# Fitting a minibinder to a nucleotidyltransferase domain

The surface this minibinder covers spans helices, a strand and nearby loops, where acidic side chains lie among leucines and valines. It belongs to a nucleotidyltransferase domain protein from Clostridia.

Target sequence: MDSRNVIRNIAEKYNLQSVGIFGSRSRGDNREDSDYDIFVIGSLSLDEELKLESELENLLNDNVDVVKINENTDKLLLKNIVNDAEVIYSKNNAFENLYKFIERFFIENSDFIHRRETDLID

Starting binder, with two helices: MELIMRIRRRMKKQMRKLLRLRDRLEARLAGGDDPPPPPPPPPPPPGSPDARELLRIVTRRLRHAKREFKKFQKLKKKVLKMMERRRRRQ

Structure prediction before any mutation:
């Protein structure tokens, strides 16, 4: 069973604008915490998010964590997600627009980049 | 951010566990047409909650966990905003 097709079908059921994989599964570095880290773009209530996660866990036989992203998402988190992303689909350039947004954000806010380096201290 | 994401993940796992239990209890109470289960166990000891009581308990705990998750999300946003302000003023 192709995990990308499973994720696609479930994401389309919830009418999501984009879905993809990030983190260790996207990098192929899946070790101790075998969670599927999945980003979604679109409207998703907490109840829908929990249901979506449960459905994916059942079909994939693995732990799943869904992260909703948009322009209000923490900027360091958002940057990490889009840089690791394996996009399964993107409607109306939803992912591409968010990628351009965060790229522009860090260009215009070099202080934010500097603070992130400090947070990684030593 | 790693700690914050780990706490968020744990809270969602707890909520999903409660959701799964609630759904199973709802199915047992509503669907009398399921294939026959194994022979029923002996009656529970006095004071043991039955399936309807367990459903009420689980539903209440799920509602509480959702409220705690929403409070956590607001606190996270407030903390990150406060850290950003301090950084810029330094």
């Amino acid at each position: 069973m192709d995990s990308r097709n499973v994720i696609r079908n479930i994401a389309e059921k919830y009418n999501l604008q984009s879905v993809g994989i990030f983190g260790s599964r996207s990098r192929g570095d899946n070790r101790e915490d075998s969670d599927y880290d999945i980003f979604v773009i679109g409207s998703l209530s907490l109840d829908e998010e929990l249901k979506l996660e449960s459905e994916l866990e059942n079909l994939l036989n693995d732990n799943v964590d869904v992260v909703k992203i948009n322009e209000n998402t923490d900027k360091l988190l958002l940057k990490n997600i889009v840089n690791d992303a394996e996009v399964i689909y993107s409607k109306n350039n939803a992912f591409e627009n968010l990628y351009k947004f965060i790229e522009r954000f860090f260009i215009e806010n070099s202080d934010f980049i500097h603070r992130r380096e400090t947070d990684l201290i030593d | 951010m790693e700690l914050i994401m780990r706490i968020r993940r744990r809270m969602k796992k707890q909520m999903r566990k409660l959701l799964r239990l609630r759904d199973r209890l709802e199915a047992r109470l509503a669907g009398g047409d399921d294939p026959p289960p194994p022979p029923p166990p002996p009656p529970p000891p006095p004071g043991s909650p039955d399936a309807r009581e367990l459903l009420r308990i689980v539903t209440r705990r799920l509602r509480h966990a959702k409220r705690e998750f929403k409070k956590f999300q607001k606190l996270k946003k407030k903390v990150l905003k406060m850290m950003e302000r301090r950084r810029r003023r330094q």

Every structure and outcome here is computed, and none comes from a measurement. Each round mutates the working design, the best binder so far, and is judged against it. Mutations carry forward only where stated.

## The acidic patch and its edges

Problem 1. Binder R16 forms salt bridges with target E53 and E57, rests against L50 and hydrogen-bonds to the V64 backbone. Binder R88 grazes target N109 and D111. What does R16T/R88Y do?

Solution. It is expected to reduce affinity. Both new residues only brush the target. Threonine is probably too short, and lacks the charge, to hold the glutamates, though Y88 may contribute.

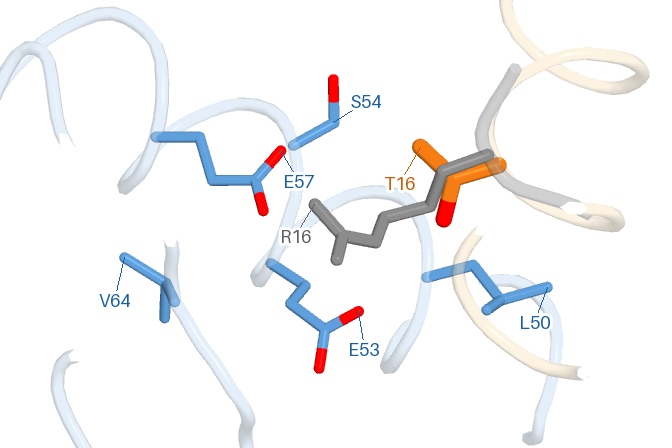
R16T beside target L50, E53 and E57, with the old side chain gray, the new one orange and target residues blue. Dashes in these pictures mark polar contacts in a single prediction; the text counts only contacts that most of the models share.

Problem 2. Binder R9 pairs with target D65, while binder K66 pairs with target D47 and lies against L46. How does R9D/K66Y fare?

Solution. A much weaker binder is expected, with no reliable placement on the target. Losing two positive charges and adding a negative one likely suits this acidic surface poorly.

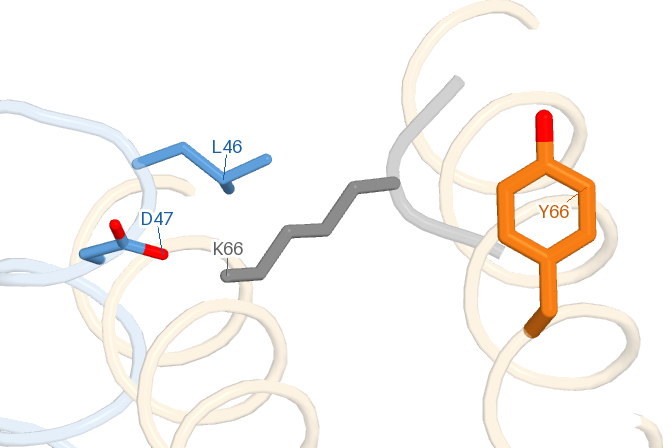
K66Y overlaid on the earlier pose, near target L46 and D47.

## The end of helix 2

Problem 3. Binder I4 has no lasting contact, and R88 skims target N109 and D111. What follows from I4L/R88L?

Solution. The pair is expected to enhance affinity and joins the working design. The binder shifts, settling L88 against target N109 and I113 while L4 stays free. This added packing may explain the gain, but neither mutation is tested alone.

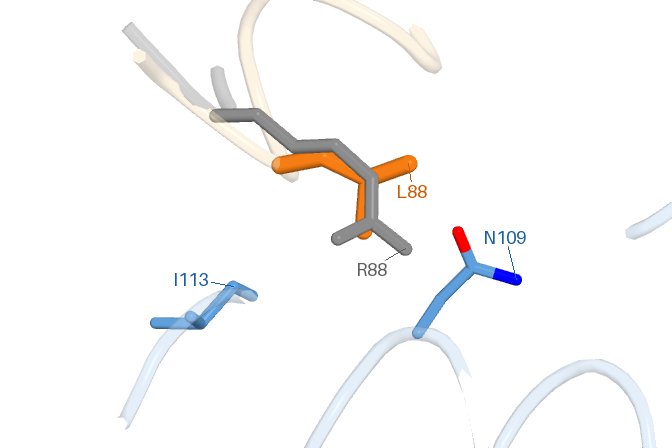
R88L near target N109 and I113.

Problem 4. Binder L80 rests against target D74. What happens with L80Q?

Solution. The variant is expected to be a stronger binder, and Q80 is kept. It still meets target D74, and binder M5, K13 and E84 gain contacts with target V67, D35 and K75, respectively. Binder R8 loses a salt bridge to target E49. A bulky hydrocarbon may have been an awkward neighbour for aspartate.

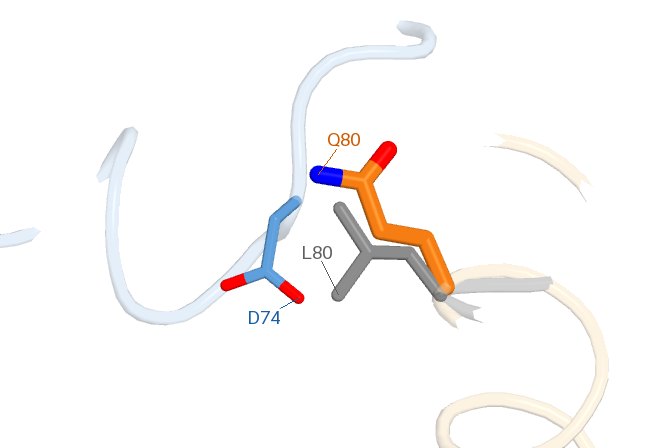
L80Q beside target D74.

Problem 5. Binder R87 lies against target F112 and R115. Binder R89 pairs with target D111, close to the like-charged R115. What does R87Q/R89A do?

Solution. Reduced affinity is expected. Q87 retains only target F112, and A89 has no steady partner. The lost contacts plausibly outweigh any relief from repulsion.

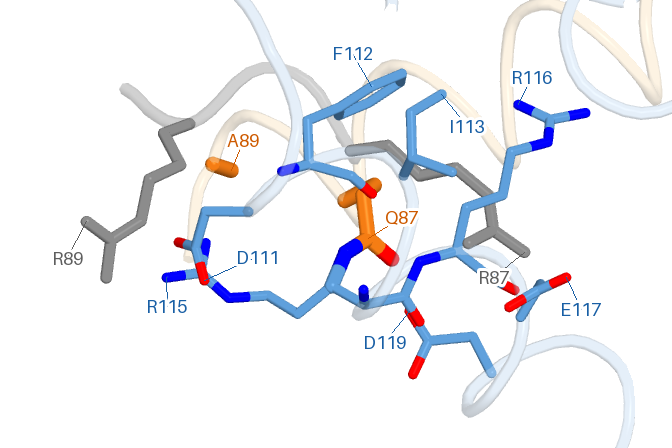
R87Q/R89A near target D111, F112 and R115.

## Contacts along both helices

Problem 6. Binder R8 and R9 pair with target D65, and R8 also bonds to the target's V66 backbone. Binder K66 meets target L46 and D47, and binder R87 meets target F112 and R115. How does R8I/R9H/K66L/R87Q fare?

Solution. It is expected to reduce affinity sharply, and no dependable pose emerges. As in round 2, removing basic residues that face aspartates is the likely cause.

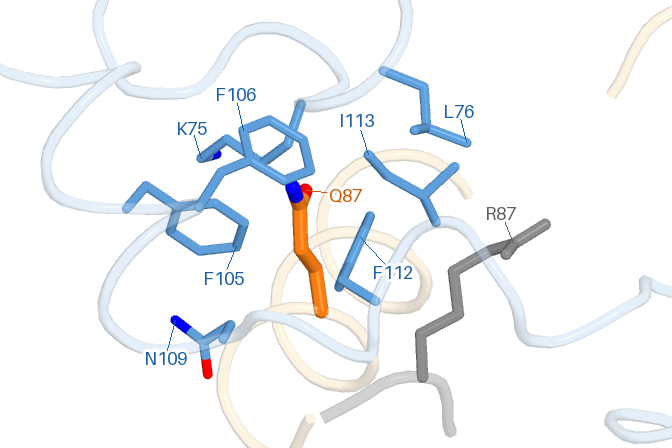
R87Q overlaid on the earlier pose, near target L76, F106 and F112.

Problem 7. Binder Q80 touches target D74, and binder R87 touches target F112 and R115. What comes of Q80A/R87K?

Solution. Expected affinity is about the same. In a shifted pose, A80 still meets target D74 and K87 moves to target L76. Salt bridges gained and lost elsewhere may balance, and glutamine seems dispensable at position 80.

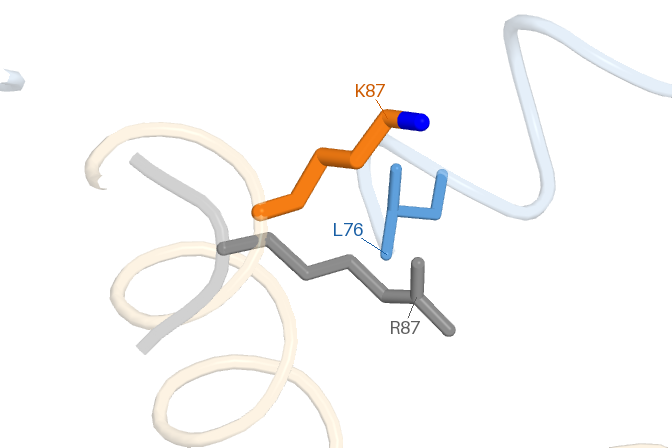
R87K beside target L76.

Problem 8. Binder M15 nestles against target L46 and L50, while binder R86 brushes target R115. What does M15Q/R86K do?

Solution. The result is expected to be a far weaker binder and cannot be placed with confidence. A polar amide facing two leucines is the likelier culprit, although R86K accompanies it.

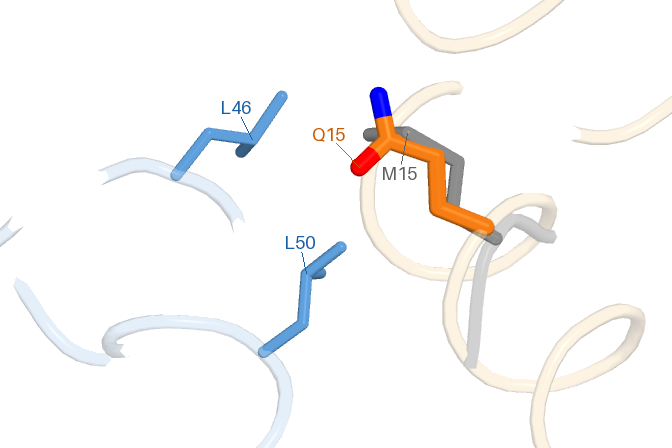
M15Q overlaid on the earlier pose, near target L46 and L50.

Problem 9. Binder M1 touches target D74, while binder D34, R56 and K77 have no steady target partners. What follows from M1L/D34A/R56A/K77N?

Solution. Greatly reduced affinity is expected. None of the new residues holds the target, so the D74 contact is lost. That alone hardly explains so large a drop.

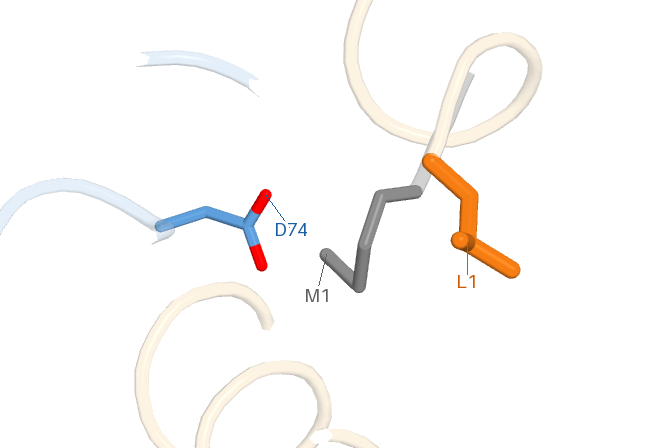
M1L near target D74.

Problem 10. Binder F69 leans on target L46. How does F69Y compare?

Solution. It is expected to bind about equally well. Tyrosine keeps the contact, suggesting that the ring does the packing and the hydroxyl adds little.

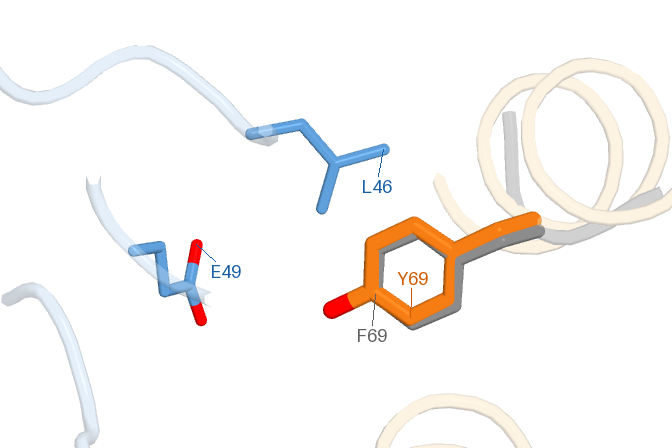
F69Y near target L46 and E49.

Problem 11. Binder E84 pairs with target K75 and touches F112, while binder R89 pairs with target D111. What does E84F/R89Y do?

Solution. A weaker binder is expected. The pose moves, with F84 against target L76 and Y89 just reaching target R116. The rings apparently fail to repay the lost salt bridges.

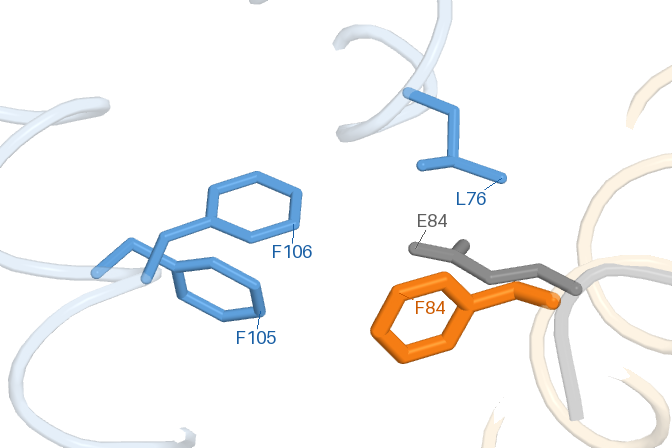
E84F near target L76, F105 and F106.

## The target strand and its neighbours

Problem 12. Binder R9 pairs with target D65, binder K12 with target E49, E53 and D65, and binder R16 with target E53 and E57. K12 and R16 also bond to the strand's backbone, and binder R86 grazes target R115. What comes of R9E/K12R/R16K/R86Y?

Solution. The set is expected to reduce affinity greatly. R12 and K16 keep their glutamate partners, but the backbone bonds and D65 salt bridges vanish. E9 sits near target D35, and Y86 skims target R116. Repulsion at E9 and a looser hold on the strand probably both contribute.

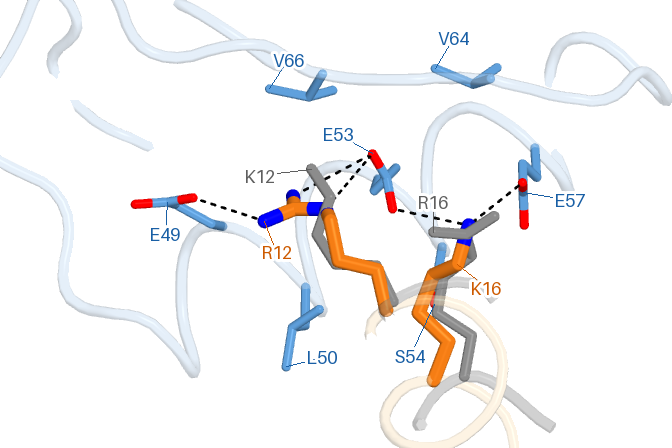
K12R/R16K near target E49, E53, E57, V64 and V66.

Problem 13. Binder M5 lies against target V67 and L77. How does M5W fare?

Solution. It is expected to be a much weaker binder. Tryptophan touches the same residues, so the contacts leave this unexplained. Its rigid bulk may fit poorly in this pose.

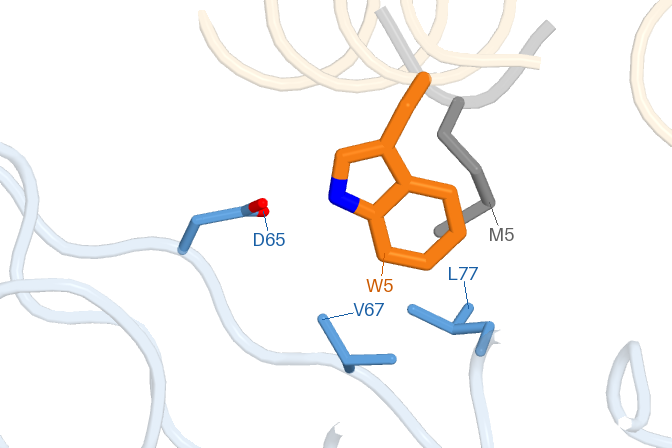
M5W near target D65, V67 and L77.

## Around the rim

Problem 14. Binder E84 meets target K75 and F112. What does E84S do?

Solution. The mutation is expected to reduce affinity. Serine only grazes target D74, so the missing salt bridge and packing are the likely cost here.

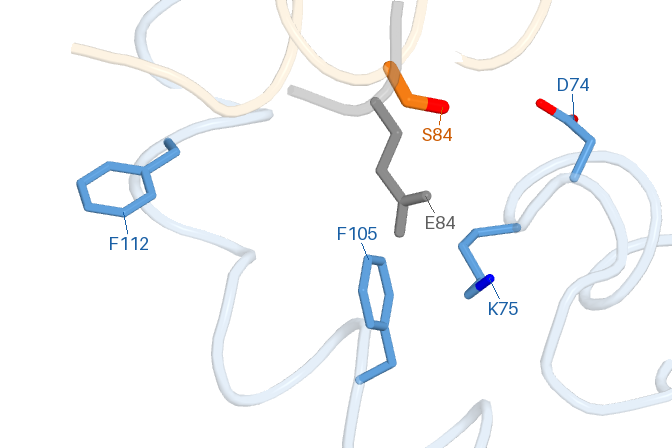
E84S near target D74, K75 and F112.

Problem 15. Binder R16 pairs with target E53 and E57, and binder E84 with target K75. Binder R86 brushes target R115, and binder L88 rests on target F105, N109 and F112. What follows from R16M/E84D/R86K/L88M?

Solution. The variant is expected to be a weaker binder. M16 lies along the target helix without salt bridges, and D84 approaches the like-charged target D74. K86 comes free, and M88 loses target F112. Poorer charge pairing is a plausible reason.

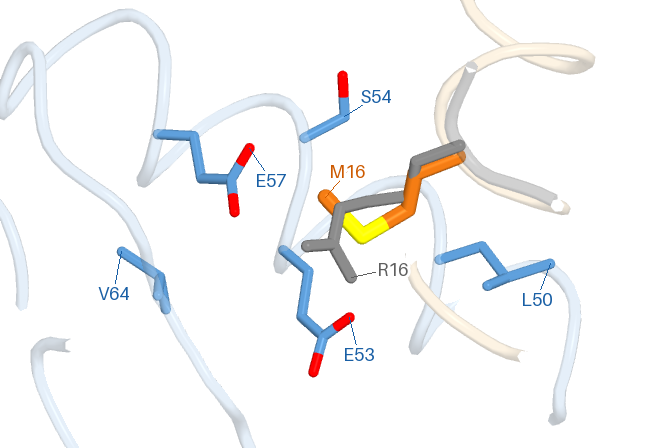
R16M near target L50, E53, S54 and E57.

Problem 16. Binder L62 makes no lasting target contact. What does L62Y change?

Solution. Expected affinity barely moves. Tyrosine hydrogen-bonds to target D47 and touches L50, but the cost of displacing water may offset these gains.

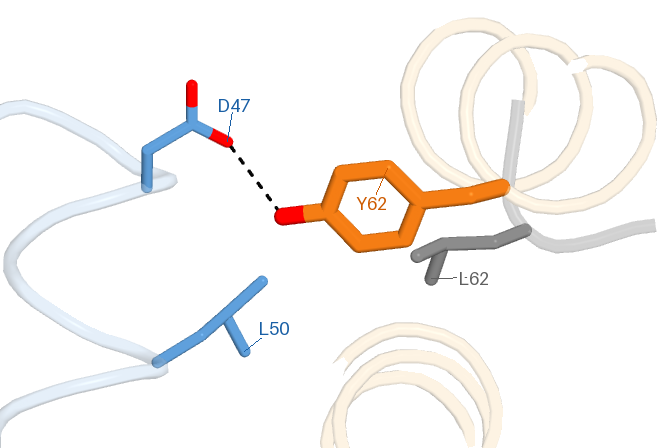
L62Y beside target D47 and L50.

Problem 17. Binder M5 touches target V67 and L77, binder E84 meets target K75 and F112, and binder R87 meets target F112 and R115. Binder P46, in a loop, has no steady partner. How does M5W/P46M/E84S/R87Q fare?

Solution. Together they are expected to enhance affinity, and all four are kept. The binder shifts, so that S84 hydrogen-bonds to target D74 and joins Q87 against target L76. W5 keeps methionine's partners, and M46 stays free. Binder R8 regains target E49, binder K13 trades target D35 for N63, and binder R9 loses its salt bridge to target D65.

M5W and E84S each lowered predicted affinity alone. The new pose may accommodate them, but no single mutation can take the credit.

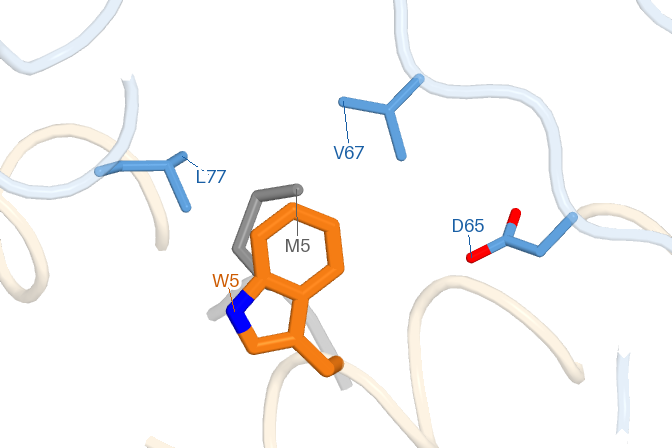
M5W beside target D65, V67 and L77.

Problem 18. Binder R20 lightly touches target S54. What does R20L do?

Solution. Affinity is expected to stay much the same, so the working design stands. L20 has no steady contact, while binder K13 reaches target E57 and binder R16 bonds to target S54. Position 20 appears peripheral.

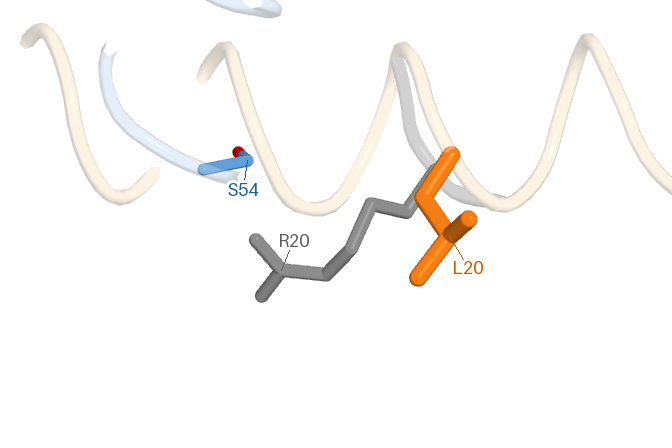
R20L near target S54.

## The whole interface

The best design comes from round 17 and carries I4L/M5W/P46M/L80Q/E84S/R87Q/R88L. Its interface is confidently modelled, and it is expected to be a far stronger binder than the start.

Final sequence: MELLWRIRRRMKKQMRKLLRLRDRLEARLAGGDDPPPPPPPPPPPMGSPDARELLRIVTRRLRHAKREFKKFQKLKKKVQKMMSRRQLRQ

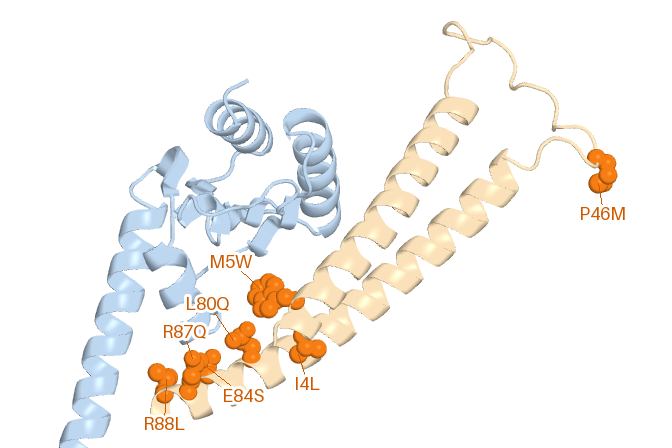
The final complex, with the target pale blue, the binder pale orange and mutated side chains as orange spheres.

The predictions favor long, basic side chains at binder positions 8, 9, 12 and 16, facing target D35, E49, E53, E57 and D65, with R8 and K12 also reaching the strand's backbone. Beside them, binder M15 and an aromatic ring at 69 cover target L50 and L46, while binder K66 pairs with target D47. Much of this evidence comes from combined mutations.

On helix 2, they favor glutamine over leucine at 80, beside target D74, and leucine at 88 against target F106. Binder W5, S84 and Q87 are favored only in combination, in the shifted pose. The predictions argue against placing acids opposite the acidic patch, removing its basic partners, or making position 15 polar.